Engineer: The target is a bacterial acylphosphatase, and the binder is an antibody Fv. The site spans strands, a helix and a loop.

Target sequence: MIAKRLRVHGLVQGVGFRFSAMHEARQLGVNGWVRNRLDGSVEIQVEGGADAVNAMMRWAAHGPASARVVRLEVRDEKLEGCKDFSEHATY

Starting design: VH: EVQLVESGGGLVQPGGSLRLSCAASGFDSWFDYTNWVRQAPGKGLEWVGQIGGSVVDYTTHYAESVKGRFTISRDDSKNSLYLQMNSLKTEDTAVYYCARDDIFSGSPFAYWGQGTTVTVSS VL: DIVMTQTPLSLSVTPGQPASISCKSSQSLLYTRRVTLLNWVLQKPGQSPQRLIYEVSNRGSGVPDRFSGSGSGTDFTLKISRVEAEDVGVYYCMQNLKGYTFGQGTKLEIK

Folding the sequences together gives this model.
């Protein structure tokens, strides 16, 4: 079990990114959450097995078809013990 | 260490075909778009096209000048990128480079290969 | 299509003197409130191109701090504060907002 915190920059808000992230996370079997940030980025907490977390990161580097990601920031993070993958309020 | 090595260049007649390869090492190609860029003798740089990773179903984009004639593909098990060039014209004579973006820094064309030369002439 | 126009196309500089290259785009390169997709690439004589500047002003790894980029919207500038012999080559600006388009290149020479 590992956790990563992602910050996705680009045309990533208003393009279905959060909805698609929740769908992808459920398909991959990872837990966490996704939110918009006021600076226009999308922030993601992703928790799970190393292979599943890496797959979620690979997806986030591209996003849904309508998105255009230009930079993906990744850091190691402590497990929050998320039980699902949910949407959090913009912050 | 990130490395990109192009191969497959050579002399071909107009109307002919040629397949270029780009072997990649030292990075995870699943994250980044990979590009072909060319340079005609004595001329500037021209983007040819790109291919994305598996999560976007290897989506390709092409410059208008090569659309319909060139096809980019990749084989992730071999860490390799290919450029199939058909219906070649003398205007396609160039050094062909592969170049990789770095999504983590946000830099396009962060890494370049050494190039392979394609000459299209009678 | 976004057209990139560089001036000058050729530049001859005495070593130790500054150099400045202008790049203008046919439309704004602002992508988000904080991201502008204008980059600079250097091709030294006999070499492959190499990354120089990305997102207007960020230097690539190993790029000396005498190189700086600036600008916004459609108008951009690359400056070299003190030109050295190793700086000779062709400088290209490039946009990656809509496809990828290079400027014509600026050849920098030492006189």
């Amino acid at each position: 079990m590992i956790a990563k915190r992602l910050r996705v920059h680009g045309l990533v808000q208003g393009v279905g990114f959060r909805f698609s992230a929740m769908h992808e996370a459920r398909q991959l079997g990872v837990n966490g959450w996704v939110r918009n940030r006021l600076d226009g980025s999308v922030e993601i907490q992703v928790e799970g097995g190393a292979d599943a977390v890496n797959a979620m990161m690979r997806w986030a580097a591209h996003g849904p078809a309508s998105a255009r990601v230009v930079r993906l920031e990744v850091r190691d993070e402590k497990l929050e013990g998320c039980k699902d993958f949910s949407e959090h309020a913009t912050y | 260490e990130v490395q990109l090595v192009e191969s497959g260049g050579g002399l071909v007649q107009p109307g002919g075909s040629l397949r270029l390869s780009c072997a990649a090492s030292g990075f995870d190609s699943w994250f980044d778009y990979t590009n072909w860029v060319r340079q005609a003798p004595g001329k500037g740089l021209e983007w040819v096209g790109q291919i994305g990773g598996s999560v976007v179903d290897y989506t390709t984009h092409y410059a208008e000048s090569v659309k319909g004639r060139f096809t980019i593909s990749r084989d992730d098990s071999k860490n390799s990128l290919y450029l199939q060039m058909n219906s070649l014209k003398t205007e396609d004579t160039a050094v062909y480079y592969c170049a990789r973006d770095d999504i983590f820094s946000g830099s396009p064309f962060a890494y370049w290969g050494q190039g392979t030369t394609v000459t299209v002439s009678s | 299509d976004i057209v990139m126009t560089q001036t000058p196309l050729s530049l001859s500089v005495t070593p130790g003197q500054p150099a400045s290259i202008s790049c203008k785009s046919s439309q704004s390169l602002l992508y988000t409130r904080r991201v502008t997709l204008l980059n600079w690439v250097l091709q030294k004589p006999g070499q492959s191109p190499q990354r120089l500047i990305y997102e207007v002003s960020n230097r690539g790894s190993g790029v000396p701090d005498r190189f700086s980029g600036s600008g916004s919207g459609t108008d951009f500038t690359l400056k070299i504060s003190r030109v050295e012999a190793e700086d000779v080559g062709v400088y290209y600006c490039m946009q990656n907002l809509k496809g990828y388009t290079f400027g014509q290149g600026t050849k920098l020479e030492i006189k």

Analyst: The structures and binding effects we discuss are computed predictions, not experimental measurements. Binder residues carry HC for the heavy chain or LC for the light chain, numbered sequentially along each rather than by an antibody scheme.

Engineer: What does LC p.Leu97Phe do in the first round?

Analyst: It is predicted to improve binding and becomes the current lead. Both residues hydrogen-bond through their backbone to target Arg68, so the contacts don't explain the gain.

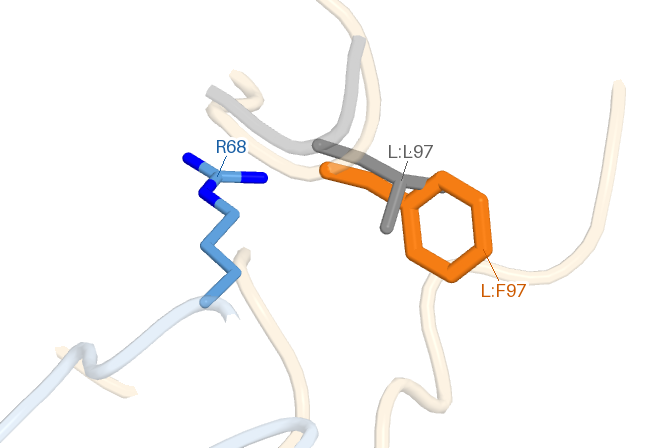
LC p.Leu97Phe is shown near target Arg68, with the old side chain gray, the new one orange and the target blue. Only one of the repeated predictions is pictured each time, with dashes for its possible hydrogen bonds; only those that persist from model to model count as bonds in the text.

Engineer: And HC p.Phe31Gly?

Analyst: Predicted binding is about unchanged, so the current lead stays. Ring packing against target Arg58 gives way to a backbone hydrogen bond with target His62. HC Trp30 also gains packing on target Met57, and LC Tyr31 a hydrogen bond to target Arg68, which may compensate.

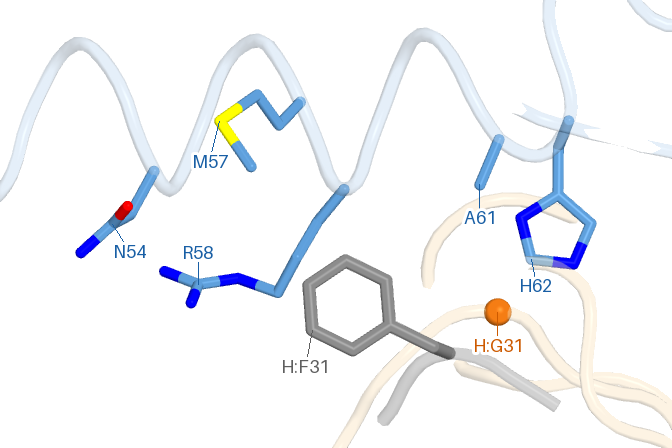
HC p.Phe31Gly is shown with target Met57, Arg58, Ala61 and His62.

Engineer: What about LC p.Val35Leu?

Analyst: This substitution is predicted to improve binding and is carried forward. Valine rests against target Val70; leucine keeps that contact and also reaches target His9. Its extra length probably covers more of the strand surface.

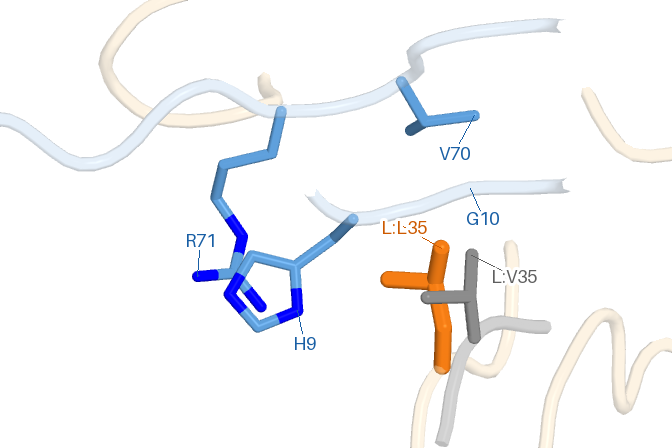
LC p.Val35Leu is shown with target His9, Gly10, Val70 and Arg71.

Engineer: How does HC p.Phe104Pro fare?

Analyst: It is predicted to impair binding severely and is dropped. This CDR-H3 phenylalanine lies against target Leu72 and Val74, whereas the variant cannot be placed reliably. Proline removes the aromatic ring and constrains the backbone, and either could matter.

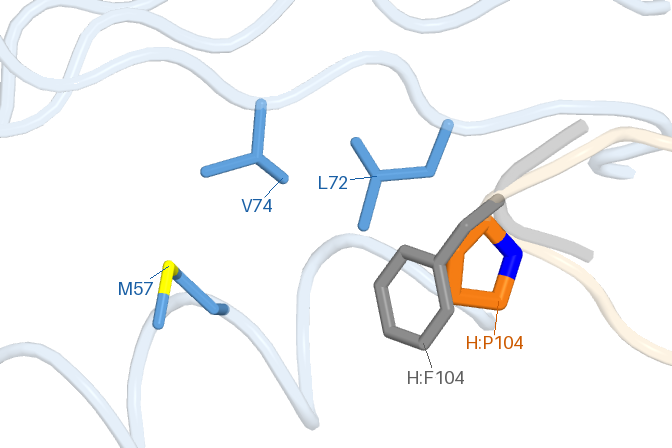
HC p.Phe104Pro is shown with target Met57, Leu72 and Val74.

Engineer: What happens with HC p.Ile103Arg and HC p.Ser105Thr together?

Analyst: The pair is predicted to impair binding greatly, so neither stays. In the current lead, HC Ile103 nestles against target Val69, Val70 and Arg71 and shares a backbone hydrogen bond with target Leu72, while HC Ser105 only grazes target Arg71. The variant has no dependable bound arrangement. A positive charge may suit those valines and arginine poorly, but the substitutions aren't separated.

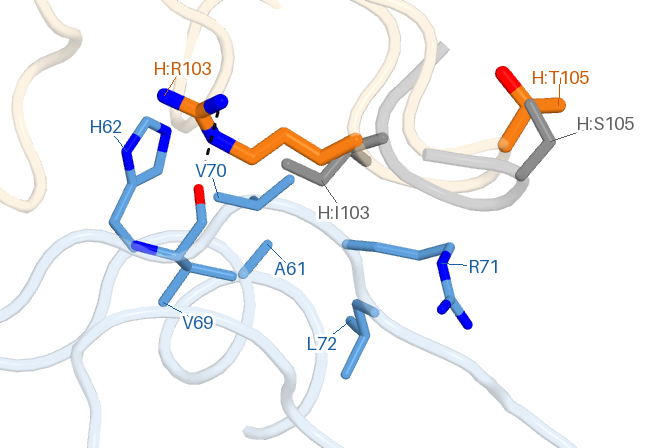
HC p.Ile103Arg and HC p.Ser105Thr are shown with target Val69, Val70, Arg71 and Leu72.

Engineer: And HC p.Trp30Glu with HC p.Ile103Tyr?

Analyst: Together they are predicted to impair binding sharply and are set aside. HC Trp30 leans on target Arg58 and HC Ile103 on the strand, but where their replacements sit is uncertain. Tyrosine may be too bulky there, though this round cannot apportion the loss.

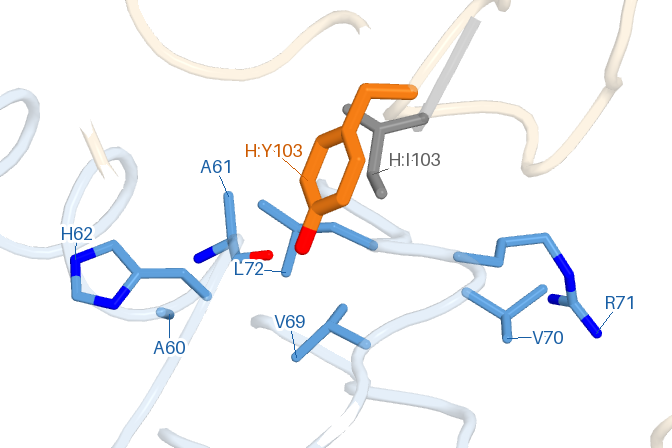
HC p.Ile103Tyr is overlaid on the earlier design's pose, with target Ala61, Val69, Val70, Arg71 and Leu72.

Engineer: What does HC p.Phe104Tyr do?

Analyst: It is predicted to impair binding, so phenylalanine stays. Both rings contact target Leu72 and Val74, leaving no obvious explanation. The added hydroxyl may be costly to shield from water beside these nonpolar residues.

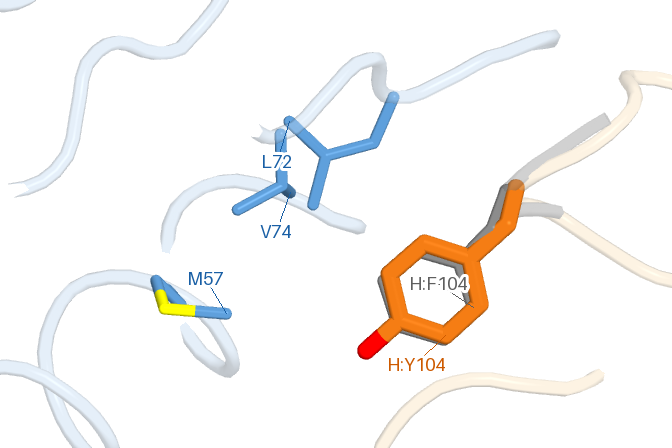
HC p.Phe104Tyr is shown with target Met57, Leu72 and Val74.

Engineer: How about LC p.Asn96Glu?

Analyst: Glutamate is predicted to impair binding strongly and isn't kept. The CDR-L3 backbone still hydrogen-bonds to target Arg68, but LC Tyr31 loses its packing against target Val70. No salt bridge appears despite the nearby arginine; the longer, charged side chain may instead disturb the neighboring loop.

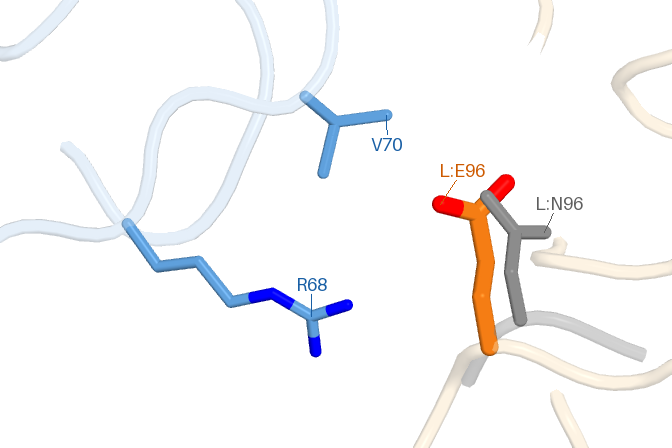
LC p.Asn96Glu is shown with target Arg68 and Val70.

Engineer: And HC p.Phe31Asn with LC p.Asn96Ser?

Analyst: This combination is predicted to impair binding greatly and is dropped. HC position 31 trades packing on target Arg58 and Ala61 for a backbone hydrogen bond to target His62, while LC Ser96 keeps the backbone bond to target Arg68. Glycine made a similar trade harmlessly, which casts suspicion on the LC substitution without isolating it.

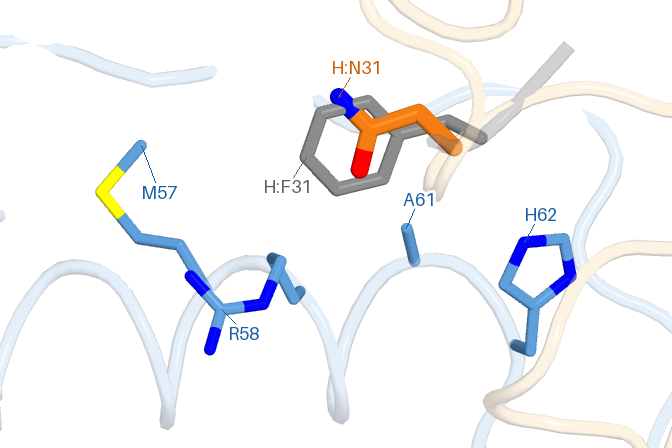
HC p.Phe31Asn is shown with target Met57, Arg58, Ala61 and His62.

Engineer: What comes of HC p.Gly106Lys?

Analyst: It is predicted to impair binding severely, so glycine remains. Glycine just brushes target Val70 and Arg71, and no trustworthy complex emerges with lysine. A long, positive side chain may lack room, repel that arginine or distort CDR-H3.

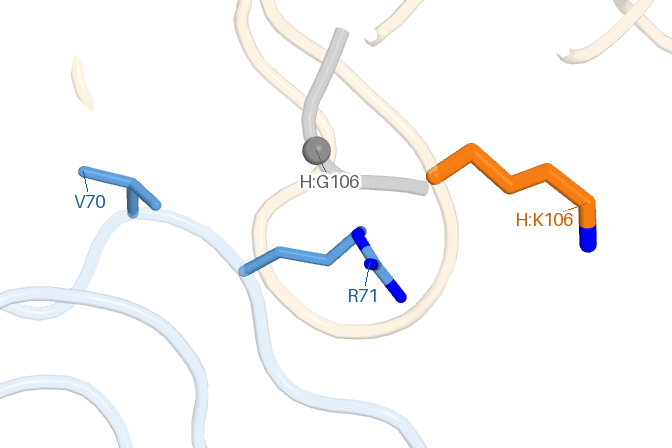
HC p.Gly106Lys is shown with target Val70 and Arg71.

Engineer: And HC p.Phe104Val?

Analyst: Valine is predicted to impair binding heavily and is discarded. Packing against target Leu72 and Val74 dwindles to glancing contact with target Arg71 and Leu72. Taken with proline and tyrosine, this suggests the patch needs both reach and a nonpolar tip.

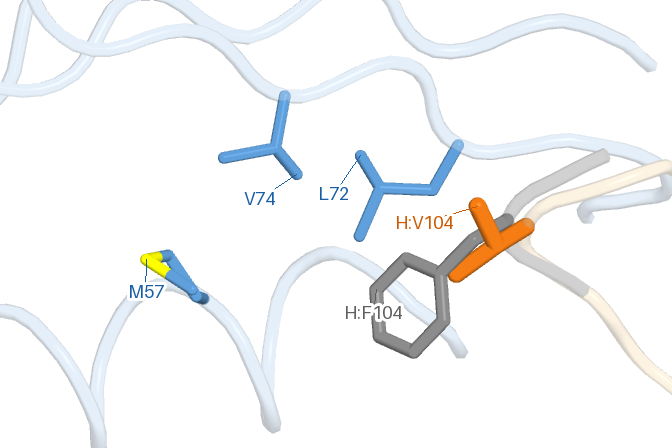
HC p.Phe104Val is shown with target Met57, Leu72 and Val74.

Engineer: How do HC p.Val56Phe and LC p.Tyr31Leu fare together?

Analyst: They are predicted to improve binding greatly, and both enter the current lead. In CDR-H2, phenylalanine meets target His62 as valine did, perhaps with a broader face. In CDR-L1, tyrosine contacted target Gly10, Leu11, Arg68 and Val70 and hydrogen-bonded to that arginine; leucine keeps only target Leu11, a nonpolar match. The contacts don't readily explain so large a gain, and neither substitution can take sole credit.

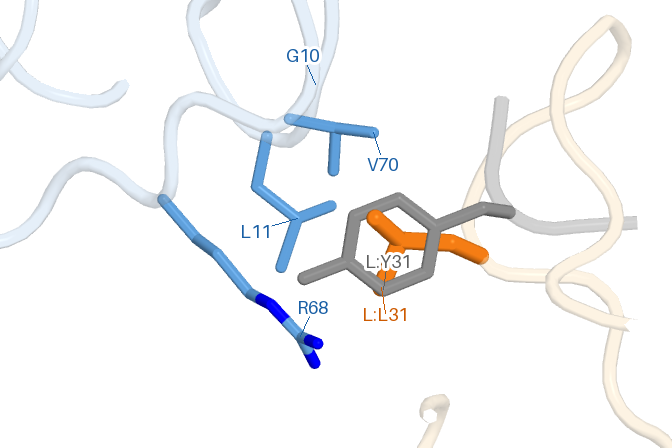
LC p.Tyr31Leu is shown with target Gly10, Leu11, Arg68 and Val70.

Engineer: What about HC p.Ile103Glu?

Analyst: It is predicted to impair binding sharply and isn't retained. Isoleucine fits against target Ala61, Val69 and Arg71 and pairs its backbone with target Leu72; glutamate holds no stable contact. HC Trp30 loses target Arg58, and HC Phe31 loses target Arg58 and Ala61. Meanwhile HC Phe56 reaches target Ala61, and HC Phe104 and HC Ser105 gain backbone hydrogen bonds to target Val74 and Arg71, respectively. The interface seems to shift rather than bury a charge.

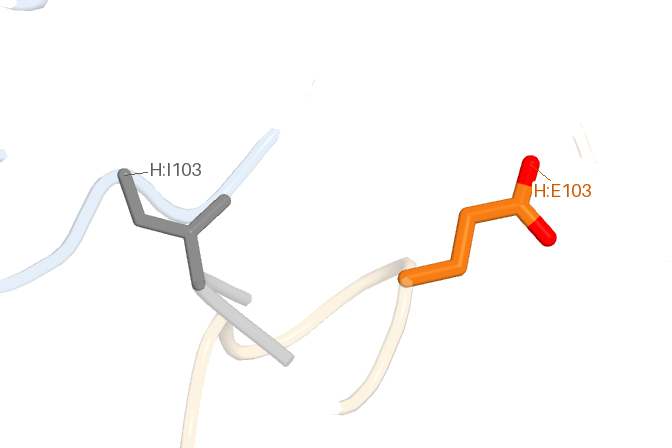
HC p.Ile103Glu is shown with the old binder overlaid on the new pose and no target residue drawn.

Engineer: And LC p.Leu37Lys?

Analyst: Lysine is predicted to impair binding strongly, so leucine stays. Packing against target Val70 fades to a faint touch, and LC Glu55 loses its salt bridge to target Arg71, although LC Thr32 gains target Leu11 and LC Leu35 gains target Gly10. The charge probably suits valine poorly and may compete for the glutamate.

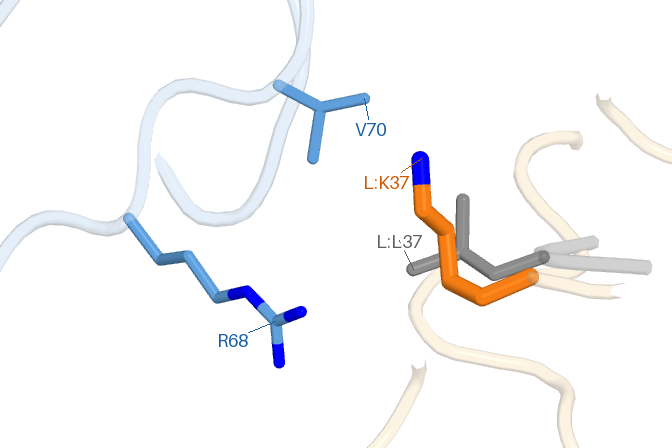
LC p.Leu37Lys is shown with target Arg68 and Val70.

Engineer: What do HC p.Gly106Tyr and LC p.Glu55Trp do?

Analyst: Jointly they are predicted to impair binding severely, and neither is kept. The glycine skims target Val70 and Arg71, and the glutamate forms the salt bridge to that arginine. The variant's placement is unresolved. Crowding and the lost charge are both plausible causes.

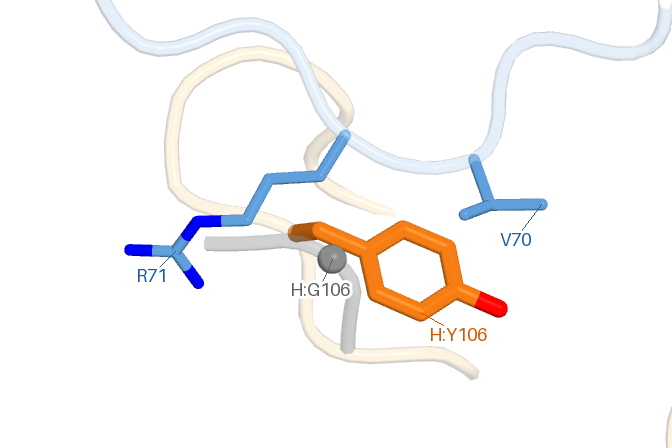
HC p.Gly106Tyr is shown with target Val70 and Arg71.

Engineer: And HC p.Trp30Glu alone?

Analyst: It is predicted to improve binding and joins the current lead. Like tryptophan, this CDR-H1 glutamate lies against target Arg58. Opposite charges may help, though no salt bridge is modelled. That points to HC p.Ile103Tyr as the likelier problem in their earlier pairing, albeit on a different lead.

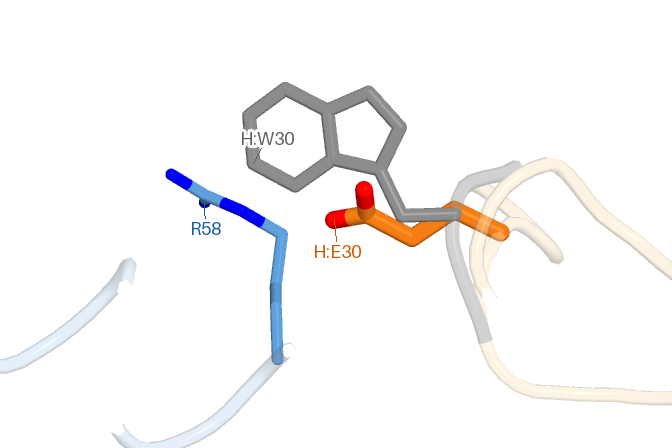
HC p.Trp30Glu is shown with target Arg58.

Engineer: Which design ranks highest overall?

Analyst: The one combining HC p.Trp30Glu, HC p.Val56Phe, LC p.Tyr31Leu, LC p.Val35Leu and LC p.Leu97Phe. Together these are predicted to improve binding greatly over the start.

Final design: VH: EVQLVESGGGLVQPGGSLRLSCAASGFDSEFDYTNWVRQAPGKGLEWVGQIGGSVFDYTTHYAESVKGRFTISRDDSKNSLYLQMNSLKTEDTAVYYCARDDIFSGSPFAYWGQGTTVTVSS VL: DIVMTQTPLSLSVTPGQPASISCKSSQSLLLTRRLTLLNWVLQKPGQSPQRLIYEVSNRGSGVPDRFSGSGSGTDFTLKISRVEAEDVGVYYCMQNFKGYTFGQGTKLEIK

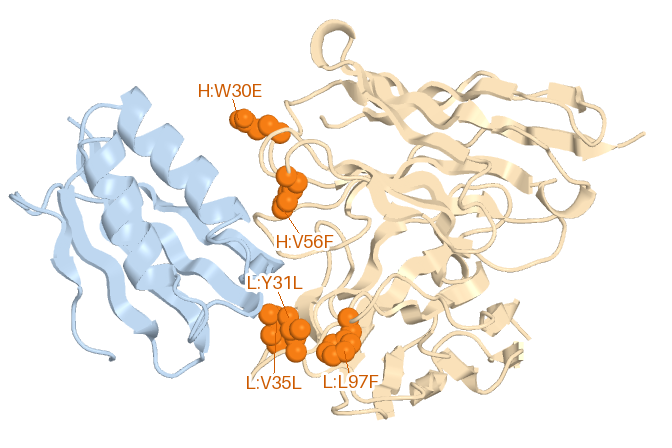
The whole final complex is shown with the target pale blue, the binder pale orange and side chains that differ from the start as orange spheres.

Engineer: What does this target want from a binder?

Analyst: The predictions favor nonpolar side chains along its strands: HC Ile103 with its backbone bonded to target Leu72, HC Phe104 over target Leu72 and Val74, LC Leu37 on target Val70, and LC Leu35 spanning target His9 and Val70. HC Phe56 on target His62 and LC Leu31 on target Leu11 are favored as a pair.

Around that core, they favor partners for the target's arginines: acidic HC Glu30 beside target Arg58, LC Glu55 bridging to target Arg71, and the backbones of LC Asn96 and LC Phe97 bonding to target Arg68. HC position 31 tolerates glycine, so its ring appears less important.

They argue against charge at HC position 103, lysine at LC position 37, glutamate at LC position 96, smaller or more polar replacements for HC Phe104, and bulk in place of HC Gly106.